Engineer: The target is competence protein ComFB from Negativicutes, possibly just one domain of it.

Target sequence: MKIKNSMEDFVFSKINAILAEYGDVCKCEKCRTDIALLALNHLPPHYVCSDKGDTLTRLNLYQPENEVDMIREIAKAVEIVSVNPHHS

Starting minibinder sequence: SSNKSLSERVRDVKEIYSKIVKNMEKYKKSSPVERELEEEFKARNGEKGERRMKRIIRKHFRRRMRIHRRGKRMLENGGVEGLDAVIEFLKNA

This is the structural model for those sequences.
Amino acid sequence: MKIKNSMEDFVFSKINAILAEYGDVCKCEKCRTDIALLALNHLPPHYVCSDKGDTLTRLNLYQPENEVDMIREIAKAVEIVSVNPHHS
Amino acid sequence: SSNKSLSERVRDVKEIYSKIVKNMEKYKKSSPVERELEEEFKARNGEKGERRMKRIIRKHFRRRMRIHRRGKRMLENGGVEGLDAVIEFLKNA
């Protein structure tokens, strides 16, 4: 695949750490997927070509403002999904 | 832009890395954006929500500071190999 939304890797890498701070919510794979989808749909995408050395783009994603936005949307998604999990 | 010389690529990465480190010093603790997020989650979930968000933010910023200090050291010590090392480090961070 030549085109990739680099936000997917970042969101998925943060979900486990954020969920760890919610001791009483479902952490199954389906709920984690629902959380990731909901968060990604509220974040601006960062489409890149396959990672062949675009270091500057990757470094910019570590800006504090970008991390705060990701944390906000993931945490909001955890709260929404935990109230209404889609196990069925 | 993928055709830049190796020296130009190293300079570009060092410049961006210095910018990121500078911004992280600005936002280490209690930045306006972080405080607004903590207050948002206090309003949603009370003091437990605020404490949870403080832990999340603190944990992620500490990890990011370690990542950037190590990456800066790799660039300063390694030149070309430093660039490759930073790329590999960021892929796994």

Analyst: All structures here, and every gain, loss or neutral effect, are computational estimates rather than measurements.

Engineer: What happens with R64→A, in the binder's second helix?

Analyst: It is predicted to be severely damaging. R64 lies against the target's Y62 and E67 and forms a salt bridge with E67. Alanine has neither that reach nor that charge, and no reliable complex emerges, suggesting that this particular design depends on those contacts. The starting design remains the running best.

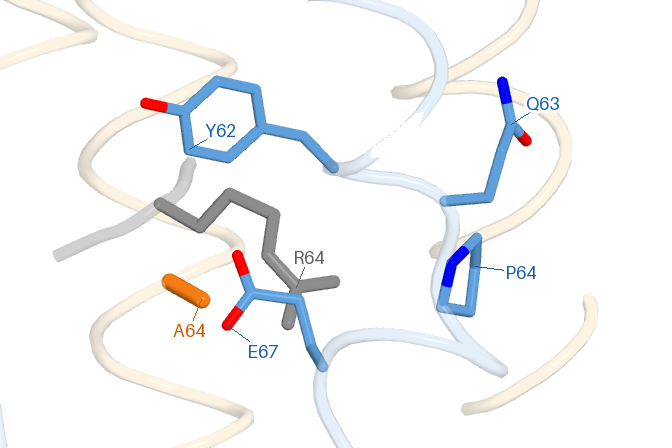
R64→A near the target's Y62, Q63, P64 and E67, with the old side chain gray, the new one orange and target residues blue. Dashes in these pictures mark polar contacts in a single prediction; only those that persist from model to model count as bonds in the text.

Engineer: And K26→L, in the first helix?

Analyst: That is predicted to be highly advantageous. The lysine has no lasting contact, whereas leucine settles against the target's Q63 and P64, plausibly because a nonpolar side chain suits the proline ring. Further along, the binder's D12 gains a salt bridge with target K52, and binder I16 shifts from target L59 to T55. Binder Y17 and I87 lose contact with target L59 and T55, respectively. This mutant becomes the running best.

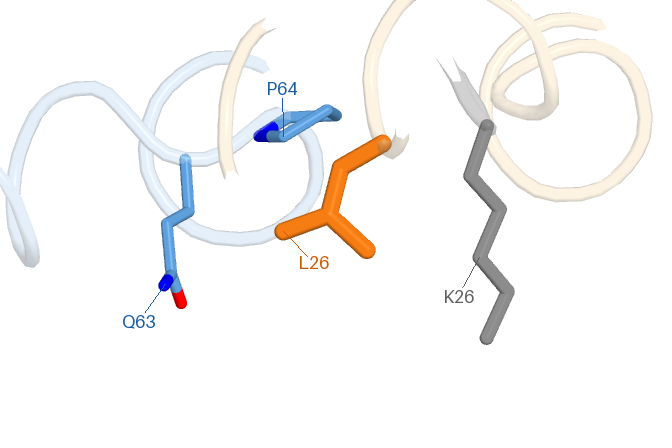
K26→L beside the target's Q63 and P64, with the old binder overlaid on the new pose.

Engineer: With L26 in place, what about N23→F, L37→I, R64→L and L90→E?

Analyst: Together they are predicted to be very damaging. In the running best, binder N23 hydrogen-bonds to the target's Q63 and L59 backbone, and binder L37 rests on target V68, I71 and R72. In the third helix, L90 covers target T55 and L59. The mutant removes N23's polar group and R64's charge and brings an acid to a nonpolar contact. Its placement is uncertain, and no single mutation can be blamed.

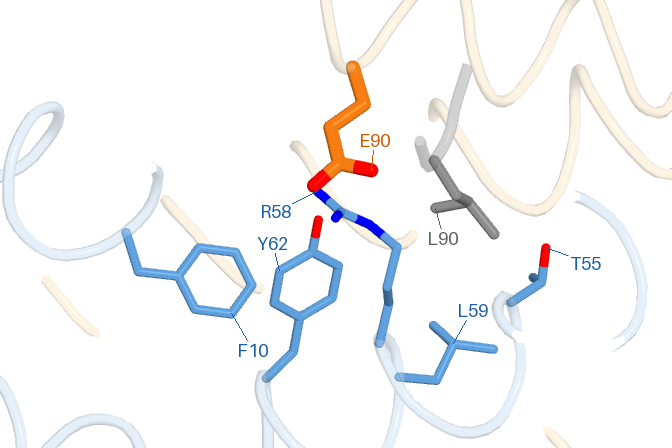
L90→E near the target's T55, R58, L59 and Y62, with the mutant overlaid on the earlier pose.

Engineer: How do R55→L, H60→W, K91→D and A93→I fare?

Analyst: This set is predicted to be heavily damaging, with no dependable docking. Binder R55 and K91 lose the charges that pair with the target's E21 and D51. Tryptophan may also be too large where binder H60 meets target K14 and I71, while the binder's terminal A93 only grazes target Y62. These possible causes cannot be separated.

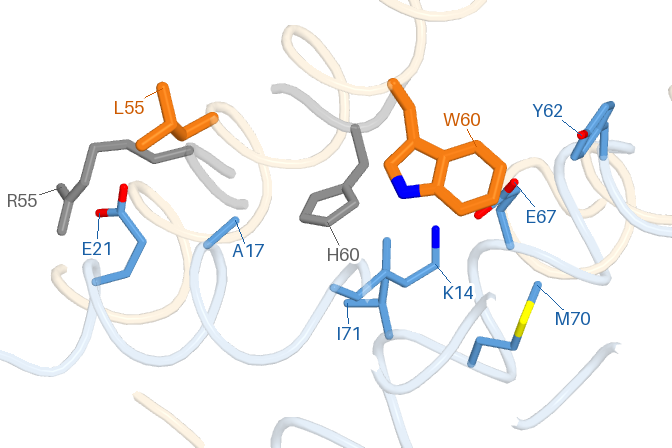
H60→W and R55→L near the target's K14, E21 and I71, with the mutant superimposed on the earlier pose.

Engineer: Take I16→V, L37→F, E40→Y and R44→Y, all in the first helix.

Analyst: The combination is predicted to be strongly damaging. The tyrosines reach the target's K76 and E79, but give up the salt bridges from binder E40 to target R72 and binder R44 to target E79. Binder F37 finds no steady partner, V16 only brushes the target, and M53 and I56 come away from target I71. New hydrogen bonds from binder Y27 and H60 apparently fail to compensate.

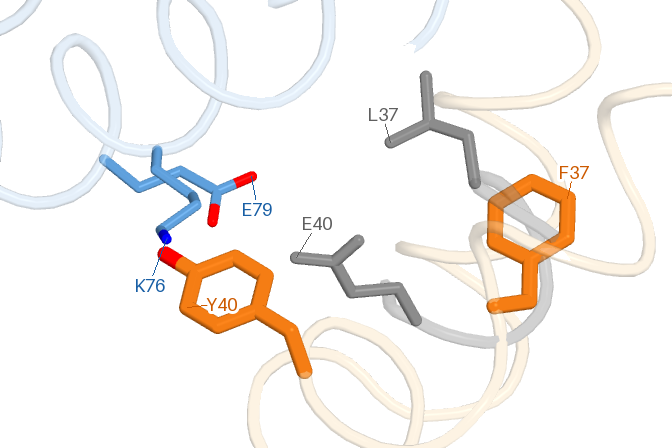
L37→F and E40→Y with the target's K76 and E79, the old binder overlaid on the new pose.

Engineer: What does L37→W do alone?

Analyst: It is predicted to be very damaging. Leucine touches the target's V68, I71 and R72, but tryptophan keeps only R72. Binder M53 also leaves target I71, and binder E40 and F41 stop packing against target R72. The large ring probably fits poorly here and disturbs its neighbors.

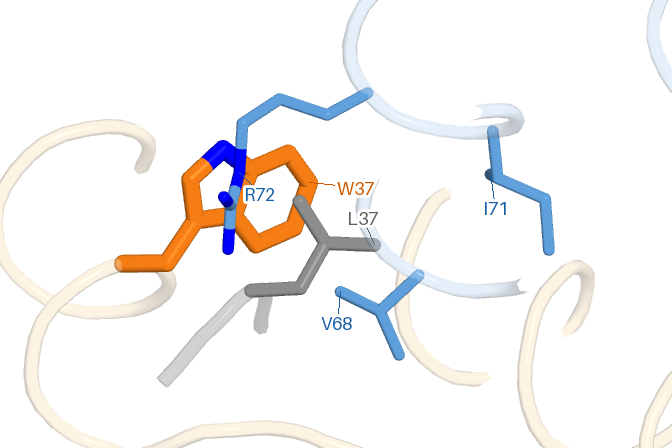
L37→W beside the target's V68, I71 and R72.

Engineer: And E40→K?

Analyst: The charge reversal is predicted to be severely damaging. The glutamate's salt bridge with target R72 gives way to one positive charge near another, so repulsion is the likely cause. Nonpolar contacts suffer too, with binder L37 losing target I71 and binder I20 losing target L59.

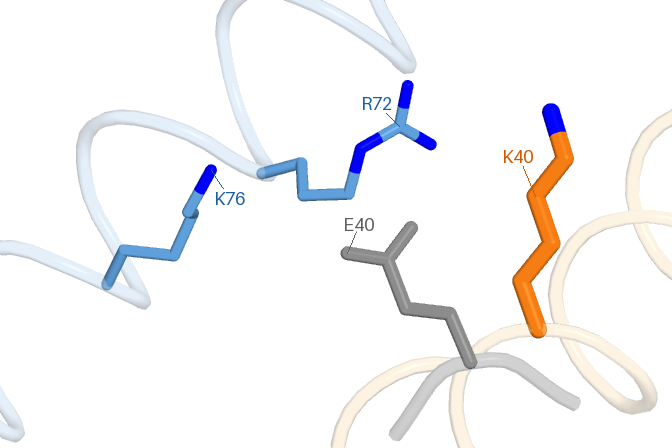
E40→K near the target's R72 and K76.

Engineer: What about E36→R, a helical turn earlier?

Analyst: This one is predicted to be tolerated, with essentially no change. Neither side chain makes steady contact with the target, which presumably explains why the charge matters so little. The running best keeps E36.

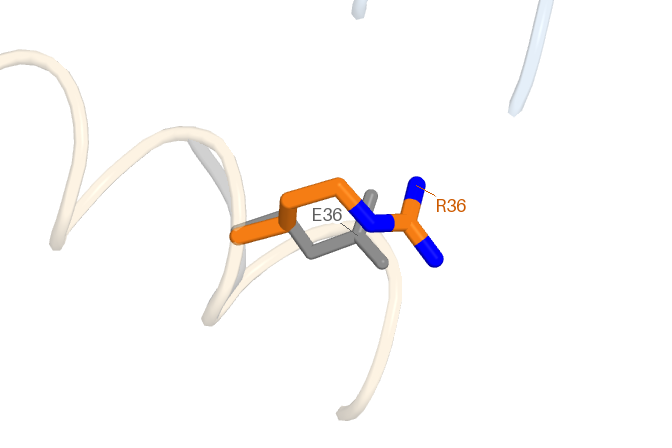
E36→R, with no target residue close enough to be drawn.

Engineer: Suppose we combine N23→L, L37→K, R55→I and I57→T.

Analyst: That mutant is predicted to be strongly damaging, and it has no convincing bound arrangement. On the binder, L23 cannot make asparagine's side-chain hydrogen bonds, K37 brings charge toward target V68 and I71, and I55 cannot form a salt bridge with target E21. Binder I57 only skims target I71 to begin with. Any of the mutations could contribute.

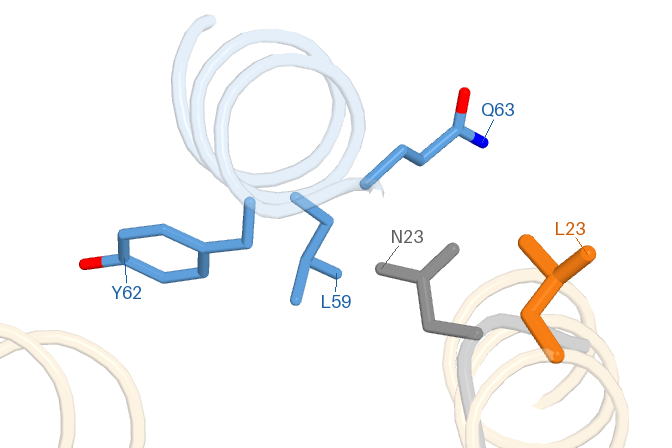
N23→L near the target's L59, Y62 and Q63, with the mutant overlaid on the earlier pose.

Engineer: How about L90→I, in the third helix?

Analyst: It is predicted to be tolerated, about level with the running best. Isoleucine still covers the target's T55 and L59 and also leans on its R58, although backbone hydrogen bonds from binder positions 90 and 91 disappear. A similarly sized nonpolar side chain seems sufficient. L90 stays.

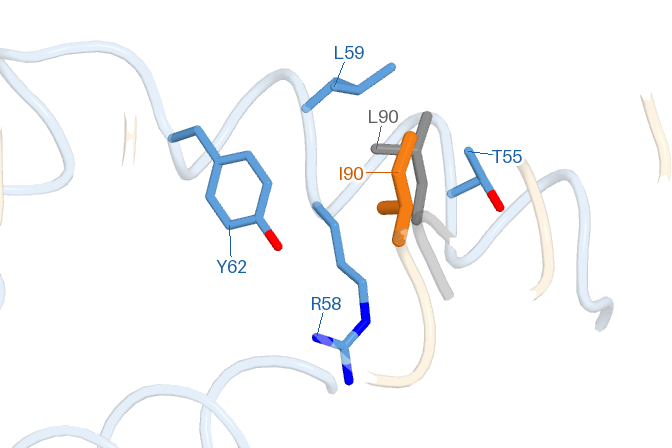
L90→I among the target's T55, R58, L59 and Y62.

Engineer: What comes of D12→Q, L37→F, N45→E and M53→F?

Analyst: As a group they are predicted to be heavily damaging. Binder Q12 loses the salt bridge with target K52, and binder E45 puts a negative charge beside target E79, where asparagine makes a hydrogen bond. Both phenylalanines touch target R72, but neither retains the contact with target I71. That loss recalls the L37→W mutant, though its share of the effect is unknown.

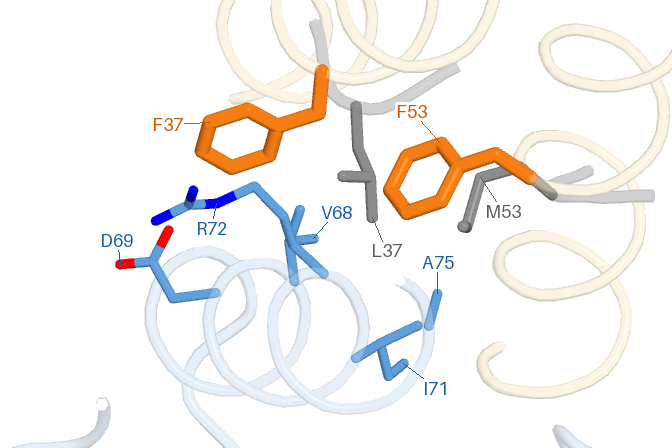
L37→F and M53→F near the target's V68, I71, R72 and A75.

Engineer: And E15→D, in the first helix?

Analyst: The shorter acid is predicted to be tolerated, making little difference. Glutamate rests against the target's L56, while aspartate has no persistent contact, so that interaction appears dispensable. The running best keeps E15.

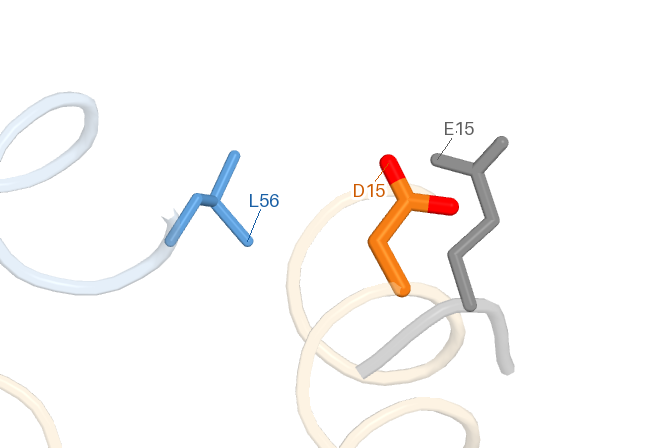
E15→D beside the target's L56.

Engineer: Consider N23→Y, L37→E, K59→L and L90→Q.

Analyst: These are predicted to be very damaging together, leaving no trustworthy pose. Binder positions 37 and 90 turn polar where their leucines cover target V68, I71 and L59, and a bulky ring replaces the hydrogen-bonding N23. Binder K59 has only a glancing contact with target A17. Lost nonpolar packing is a plausible cause, but it isn't isolated.

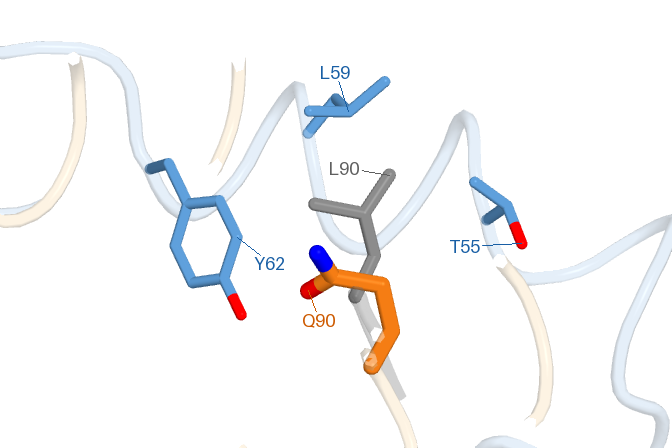
L90→Q near the target's T55, L59 and Y62, with the mutant superimposed on the earlier pose.

Engineer: What does F41→M do, in the first helix?

Analyst: It is predicted to be severely damaging. Phenylalanine spans the target's R72, A75 and E79, whereas methionine hardly reaches E79. At the helix's other end, binder D12 and I16 lose target K52 and T55. A broad, rigid ring may steady the whole helix in a way a flexible chain cannot.

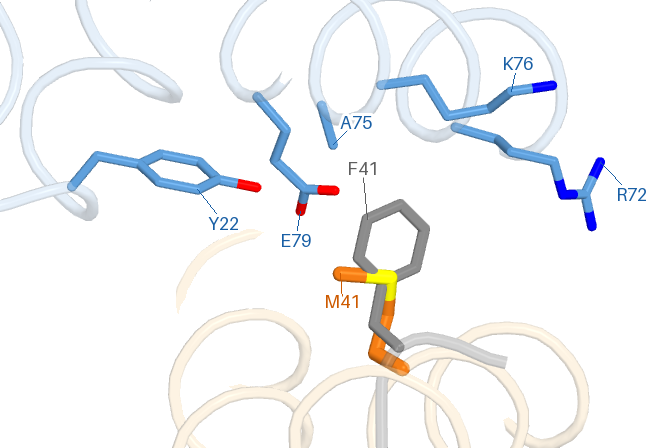
F41→M near the target's R72, A75, K76 and E79.

Engineer: And I87→K, in the third helix?

Analyst: That is predicted to be strongly damaging. Isoleucine lies against the target's D51 and K52. Lysine gains a salt bridge with D51 but gives up that packing, while binder L90 loses target T55 and binder K91 loses its backbone hydrogen bond to target R58. The new charge pair seems a poor trade for a well-seated helix.

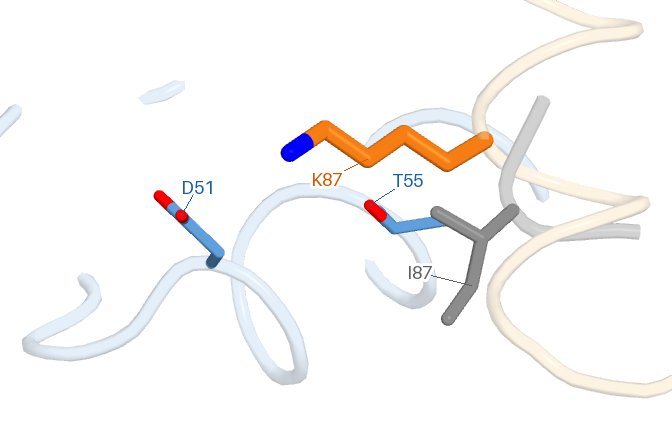
I87→K near the target's D51 and T55, with the old binder overlaid on the new pose.

Engineer: What about K19→L, N45→D, K59→R and R64→A?

Analyst: The set is predicted to be advantageous and becomes the running best. In the first helix, L19 keeps lysine's contact with target L59, a natural nonpolar partner, but drops target L56 and N60. In the second, R59 lies more fully against target A17. Binder A64 still touches target Y62, now joined by binder I67. It loses the salt bridge to target E67, but also a positive charge near target K14. Binder D45 trades a hydrogen bond for likely repulsion from target E79.

No mutation can take the credit alone. R64→A is very damaging in the starting design, so its effect apparently depends on the surrounding sequence, and the contacts don't fully explain why.

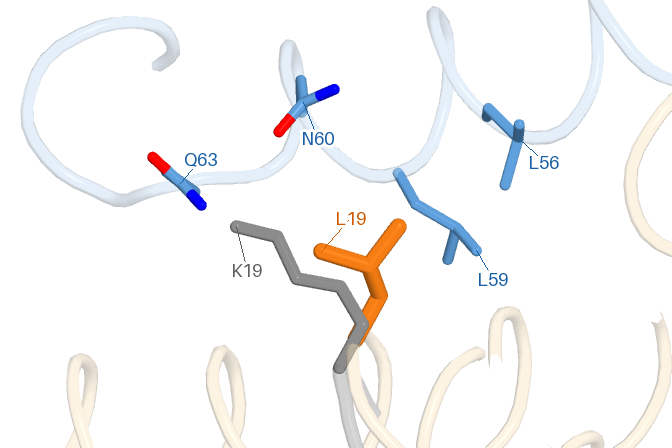
K19→L near the target's L56, L59, N60 and Q63.

Engineer: Which design is best overall?

Analyst: That last mutant, carrying K19→L, K26→L, N45→D, K59→R and R64→A. It is predicted to be far better than the start, with a confidently modelled interface.

Final sequence: SSNKSLSERVRDVKEIYSLIVKNMELYKKSSPVERELEEEFKARDGEKGERRMKRIIRRHFRRAMRIHRRGKRMLENGGVEGLDAVIEFLKNA

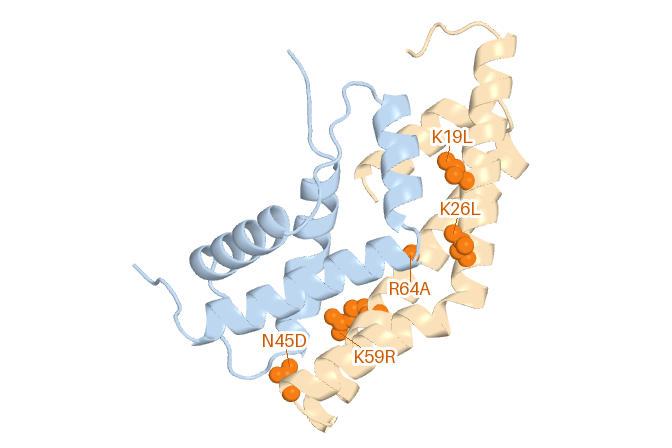
The whole final complex, with the target pale blue, the binder pale orange and side chains that differ from the start shown as orange spheres.

Engineer: So what does this target want from a binder?

Analyst: The predictions favor well-fitted nonpolar side chains along its helices. On the binder, that means leucine at 26 against target P64, leucine at 37 against target V68 and I71, and phenylalanine at 41 over target A75. They also favor isoleucine at 87 and either leucine or isoleucine at 90, by target L59.

Among the binder's polar residues, an acid at 40 facing target R72 has the clearest support. N23's hydrogen bonds and the salt bridges from D12, R44, R55 and K91 look worth keeping, though those residues change only in combinations. Binder positions 15 and 36 accept the substitutions tried, and the need for arginine at 64 depends on context.

The predictions argue against a bulky ring at binder position 37, a positive charge at 40, a flexible replacement for the ring at 41, and trading the packing at 87 for a salt bridge.